Q: The target is a histone, with this sequence: MLPIAAMARVIRKAGVKRVSADAIKELEKTVSGLAIELASDSAEMARHAGRKTIKKEDILLASGKA

The starting minibinder has this sequence: SDDDDDTKTAVKGMIIDLLTLIMFIFIVFDAVKGAGNEKGAKWFKERQKPILDILVKTIQLLQKLDEGEDPEEIEAELKKLKDELEKILDD

Co-folded model of the target and the binder:
């Protein structure tokens, strides 16, 4: 279970003064799915490169930012 | 054993929780940058490298767990990463 307080702190650091707990919960569900997918895709990038260790470049490729 | 499987499952959930928080930080601050919020964008720019380093290490812990490394040792390392991220967020 992701701590909602930590997510609220991130939103406040971004300059958003208020966000409902329900909105944070919905965002957590979406981002959790993306996180799992990113980890899986990063592992595939490392394997295709012939490596065991996932590197930053694998994560950037998996996220579409490379 | 069943006890080891339960521990592995719990540690995996903890890793996914931390990974989710880190990805949330990147997503939020991408939006901050696009909106022209200079203060928020500066806060993140100064910290994005150590946050990215934590992201890399967190994904590597998930890989180690899937490869059968000791969940208790992985949990100890995960707690250090969580503490590092909390310090950055308190800054």
């Amino acid at each position: 279970m992701l701590p909602i307080a930590a997510m609220a702190r991130v939103i406040r650091k971004a300059g958003v003064k208020r966000v409902s707990a329900d909105a944070i919960k919905e965002l957590e569900k979406t981002v959790s799915g993306l996180a799992i997918e990113l980890a899986s895709d990063s592992a595939e990038m490392a394997r295709h490169a012939g490596r065991k260790t996932i590197k930053k470049e694998d994560i950037l490729l998996a996220s579409g930012k490379a | 054993s069943d006890d080891d499987d339960d521990t592995k499952t719990a540690v995996k959930g903890m890793i996914i929780d931390l990974l989710t928080l880190i990805m949330f930080i990147f997503i939020v601050f991408d939006a901050v940058k696009g909106a022209g919020n200079e203060k928020g964008a500066k806060w993140f720019k100064e910290r994005q490298k150590p946050i990215l380093d934590i992201l890399v290490k967190t994904i590597q812990l998930l890989q180690k767990l899937d490869e059968g490394e000791d969940p208790e040792e992985i949990e100890a390392e995960l707690k250090k990463l969580k503490d590092e991220l909390e310090k950055i967020l308190d800054d």

All structures and binding effects here are computed estimates that experiments would need to confirm.

Is the target predicted to be bound more firmly after swapping the binder's K to E at position 49 and L to M at position 52?

A: Yes, more firmly, and both swaps carry forward. They sit in helix 2, where M52 rests against target K56 as leucine did, and position 49 makes no lasting contact before or after. These contacts don't explain the gain or show which swap matters.

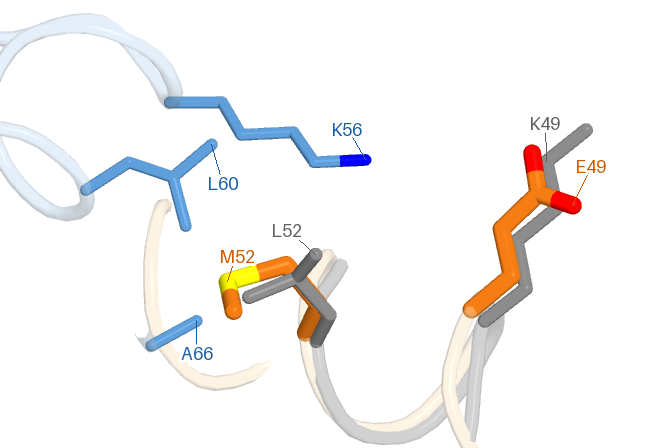
L to M at position 52 and K to E at position 49 near target K56, with old side chains gray, new ones orange and target residues blue. Only one of the repeated predictions is pictured each time, with dashes for its possible hydrogen bonds; the text goes by what most predictions agree on, which may be fewer bonds.

Q: Does I to L at position 59 leave the binder's affinity intact?

A: No, predicted affinity actually increases, making this the best design so far. This helix 2 side chain keeps target I54 and I59 and trades target L38 for A39. Binder L55 also reaches target I59, and binder Q60 reaches target T53, though a backbone hydrogen bond to target K13 disappears. Leucine branches farther from the backbone than isoleucine, which may suit this nonpolar patch.

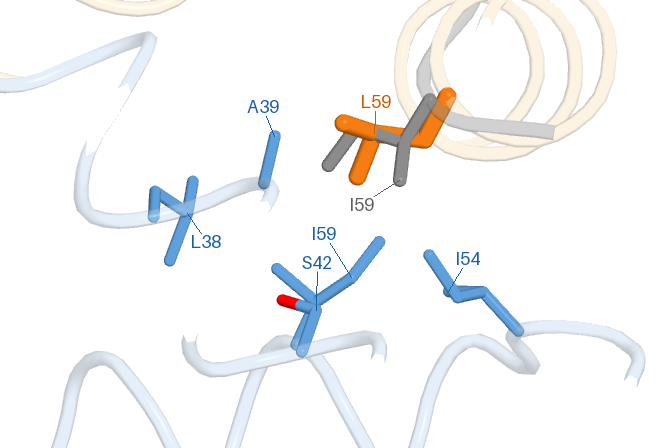
I to L at position 59, among target L38, A39, I54 and I59.

Q: Does a design with L to M at position 59 and E to Q at position 67 show enhanced affinity over the best design so far?

A: No, predicted affinity is comparable, so neither swap stays. Binder M59 keeps leucine's partners and adds target L38, while binder Q67 only grazes target K52. The patch seems to accept a flexible nonpolar chain too.

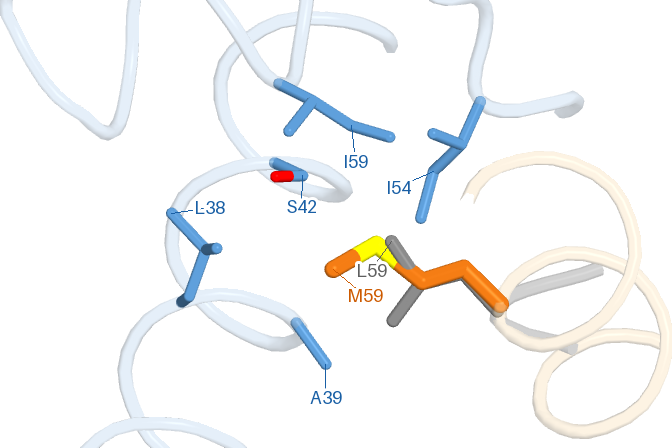
L to M at position 59, among target L38, A39, I54 and I59.

Q: Do V to S at position 56 and E to D at position 86 leave the target bound more firmly?

A: No, less firmly in the prediction. Binder V56 lies against target K56 and I59, which the smaller, polar serine merely brushes. In helix 3, D86 gains a salt bridge to target R9. Lost packing may outweigh that gain, but the swaps aren't separated.

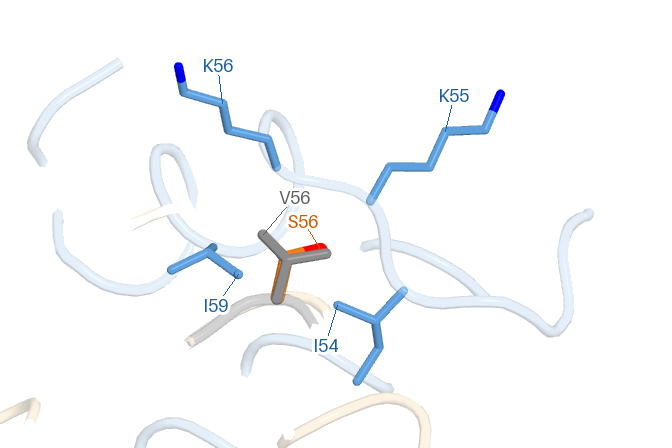
V to S at position 56, beside target K56 and I59.

Q: Does affinity survive F to M at position 24 and D to G at position 91?

A: No, predicted affinity drops. F24, in binder helix 1, spans target M7, V10, I11, L27 and V31. Methionine picks up target E28 but loses V10 and I11, suggesting that the ring fills this hydrophobic surface better. Glycine also gives up a faint contact between the binder's tail and target K13, and may contribute.

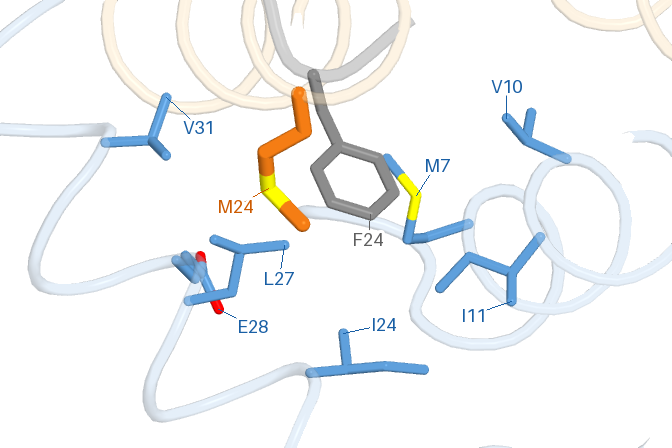
F to M at position 24, among target M7, V10, I11, L27 and V31.

Q: Is affinity enhanced by T to D at position 20 and M to I at position 23?

A: No, it is predicted to diminish. In helix 1, I23 retains methionine's partners. Binder D20 trades target S32 for L2 and hydrogen bonds to the backbone of target A35, while binder I27 loses target V31. Placing a charge beside nonpolar residues may be costly, though either swap could be responsible.

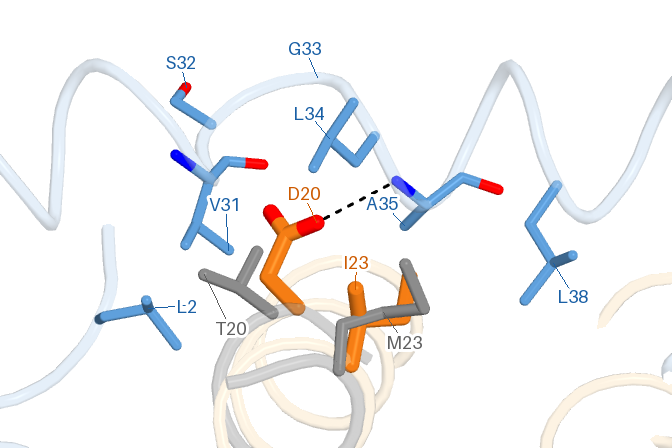
T to D at position 20 and M to I at position 23, near target V31 and A35.

Q: Is the target held more firmly with T to Y at position 20 and Q to W at position 63?

A: No, far less firmly, by prediction. Q63, in binder helix 2, hydrogen bonds to the backbone of target K52 and I54. Tryptophan reaches target A43, A46 and R47 but forms neither bond, and binder Y20 loses target V31. Either bulky ring may disturb the fit despite making new contacts.

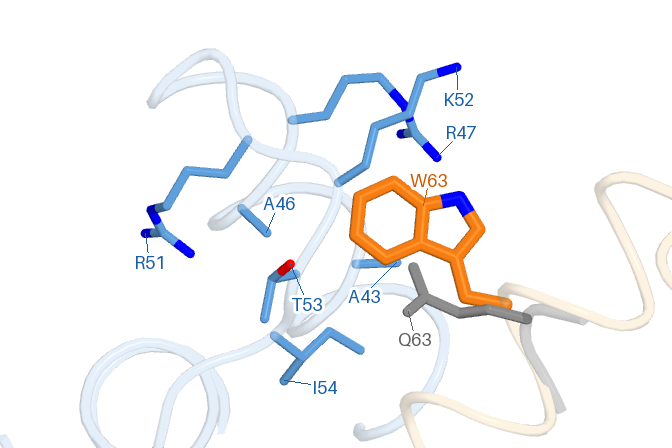
Q to W at position 63, near target A43, A46, R47, K52 and I54.

Q: Do Q to L at position 63 and D to N at position 91 leave affinity intact?

A: No, computed affinity drops. Binder L63 still touches target I54, but its side chain cannot hydrogen bond. Position 91 skims target K13 either way, so glutamine's lost bonds are a plausible cause, though not an isolated one.

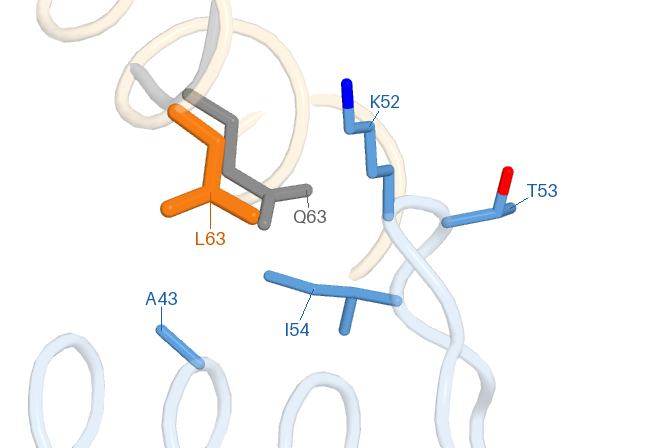
Q to L at position 63, beside target K52 and I54.

Q: Does the design with F to I at position 24 and K to L at position 82 show enhanced affinity?

A: No, predicted affinity is diminished. Binder I24 misses target V10 and I11, just as methionine does, while L82 in helix 3 scarcely reaches target P3. This again suggests that phenylalanine's reach matters, although a second swap accompanies it each time.

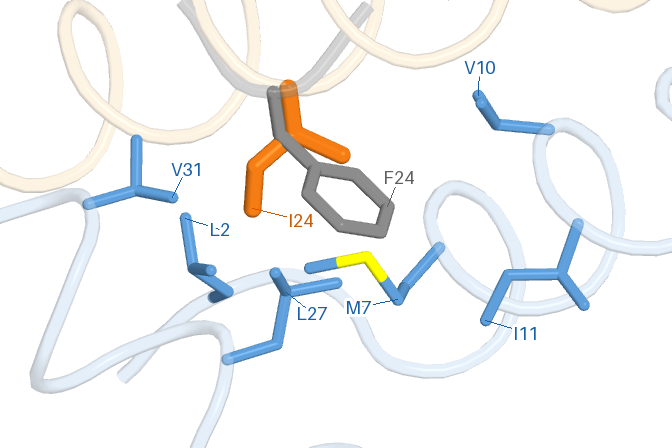
F to I at position 24, among target M7, V10, I11, L27 and V31.

Q: Do F to Y at position 29 and L to T at position 59 give a firmer hold?

A: No, the modelled hold is weaker. In helix 1, Y29 loses phenylalanine's contacts with target K13 and A14, while binder F44 picks up target V10 and K13. Binder T59 loses target I59. Threonine may be too small and polar for that patch, but either loss could matter.

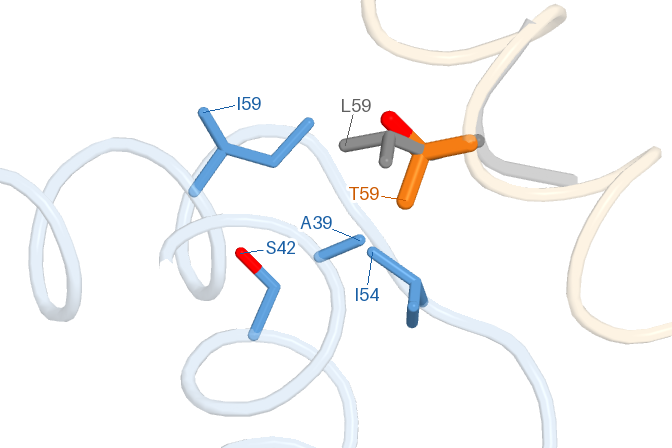
L to T at position 59, near target A39, I54 and I59.

Q: Is affinity unchanged by M to V at position 23 and L to I at position 89?

A: No, predicted affinity actually increases, and both swaps join the best design so far. Binder V23 keeps target A35 and exchanges L34 and L38 for V31. In helix 3, I89 keeps target V10 and adds R9. These branched nonpolar chains may sit more snugly, though neither can take the credit alone.

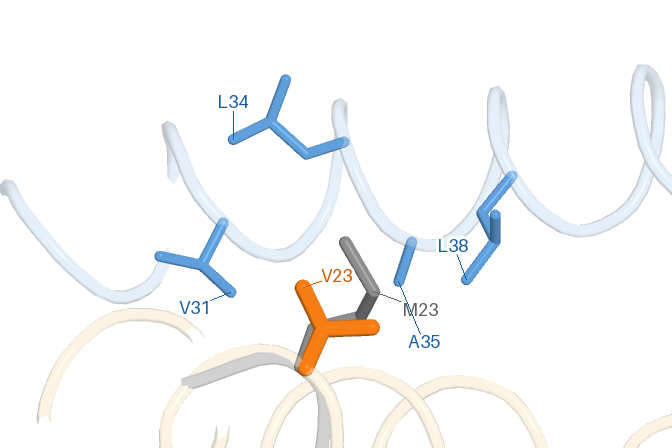
M to V at position 23, near target V31, L34, A35 and L38.

Q: Do Q to L at position 60 and I to V at position 89 leave the target bound more firmly than that design does?

A: No, less firmly in the prediction. Binder L60 touches target T53 and I54 but loses glutamine's hydrogen bond to the I54 backbone, and binder Q63 loses its bond there too. The shorter binder V89 no longer reaches target R9. Both the lost bonds and the lost packing could contribute.

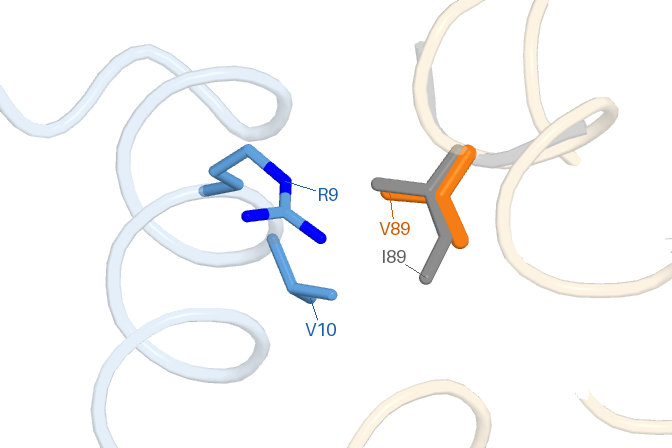
I to V at position 89, beside target R9 and V10.

Q: Does G to N at position 34 leave affinity intact?

A: Yes, predicted affinity is intact, but without a gain the swap is set aside. Neither residue at this helix 1 position makes steady contact with the target, which probably explains the tolerance.

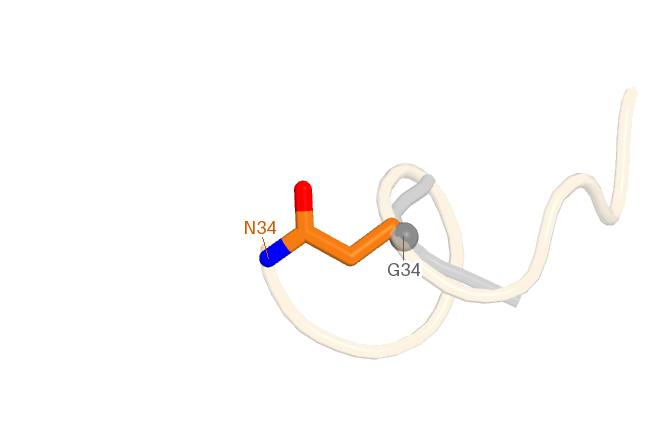
G to N at position 34, with no target residue close enough to draw.

Q: Do D to V at position 17 and L to H at position 59 enhance affinity?

A: No, predicted affinity is greatly diminished. Beforehand, binder D17 touches target P3 and binder L59 nestles against target A39, I54 and I59. Afterward, the binder cannot be placed reliably, so no new contacts can explain the result. Polar histidine may suit that patch poorly, but valine's part is unknown.

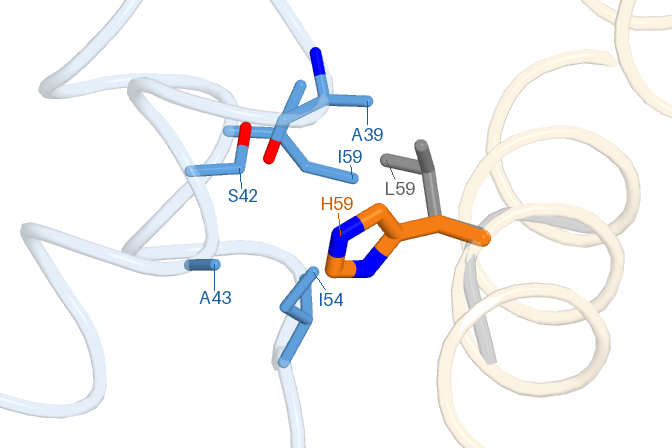
L to H at position 59, laid onto the earlier design's pose near target A39, I54 and I59.

Q: Does L to K at position 59, alone, give firmer binding?

A: No, predicted binding is far weaker. The binder's placement is again uncertain, but this time a single swap is responsible. The likely reason is the cost of burying a charge among the nonpolar target residues that leucine covers.

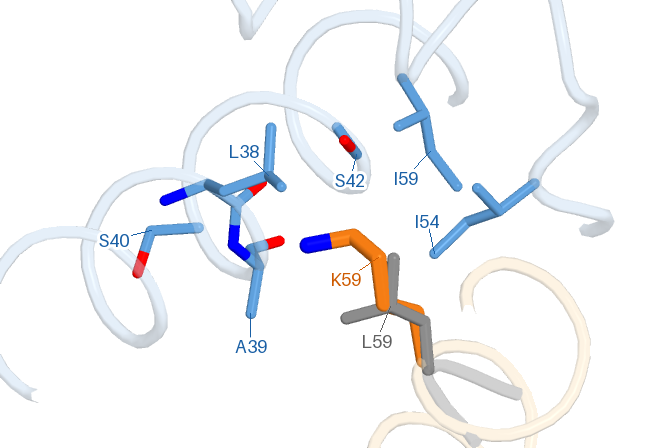
L to K at position 59, near target A39, I54 and I59.

Q: Is affinity preserved with D to S at position 17 and F to M at position 29?

A: Yes, computed affinity is about the same, and neither swap is kept. In helix 1, S17 removes a negative charge near target E28 and hydrogen bonds to the backbone of target M1. Binder M29 loses target K13 and A14, while binder F44 gains target V10 and A14. The effects could be small or could cancel.

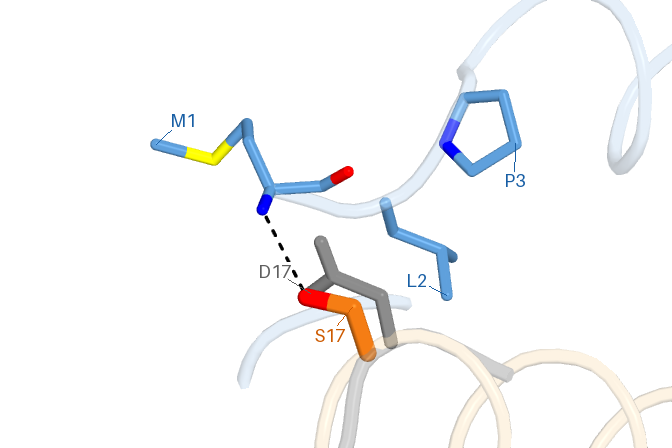
D to S at position 17, beside target M1, L2 and P3.

Q: Does F to M at position 29 enhance affinity by itself?

A: No, predicted affinity is comparable, so binder F29 stays. Methionine again leaves the interface, and binder F44 may compensate by meeting target V10 and K13. This also suggests that serine at position 17 adds little.

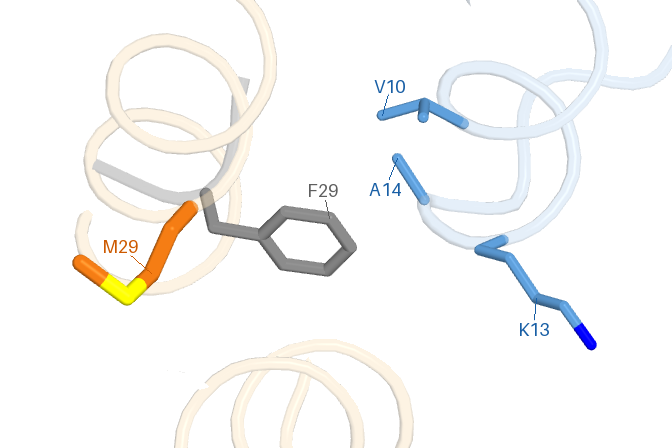
F to M at position 29, near target V10, K13 and A14.

Q: Do D to E at position 30 and D to S at position 91 enhance affinity?

A: No, it is predicted to be comparable, and neither swap carries forward. Either acid in helix 1 forms a salt bridge with target K65, and the binder's last residue still only grazes target K13.

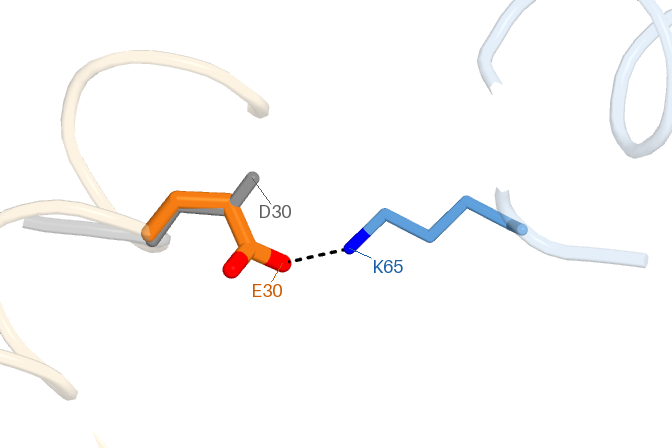
D to E at position 30, beside target K65.

Q: Which design is best overall?

A: The one combining M to V at position 23, K to E at position 49, L to M at position 52, I to L at position 59 and L to I at position 89. It is predicted to bind far better than the start, with a confidently modelled interface in which binder E49 now forms a salt bridge with target K56.

Its sequence is: SDDDDDTKTAVKGMIIDLLTLIVFIFIVFDAVKGAGNEKGAKWFKERQEPIMDILVKTLQLLQKLDEGEDPEEIEAELKKLKDELEKIIDD

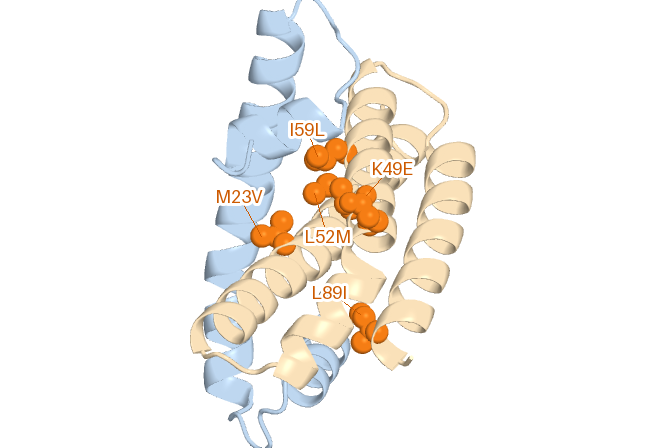
The final complex, with the target pale blue, the binder pale orange and side chains that differ from the start as orange spheres.

Q: What does this target want from a binder?

A: The predictions favor well-fitted nonpolar side chains on two patches: phenylalanine at binder position 24 across target M7, V10, I11, L27 and V31, and leucine, or perhaps methionine, at position 59 against target A39, I54 and I59. Binder V23 and I89 are favored as a pair. Designs with paired swaps also support keeping binder T20 and V56, along with Q60 and Q63, which hydrogen bond to the target's backbone.

Acidic binder residues meet target R9, K56 and K65, while binder positions 17, 29, 30, 34 and 91 tolerate some change. The clearest thing to avoid is lysine at position 59. With less certainty about individual swaps, the predictions also disfavor polar residues there or at 56, smaller side chains at 24, charge or bulk at 20, and replacing either glutamine with a hydrophobic residue.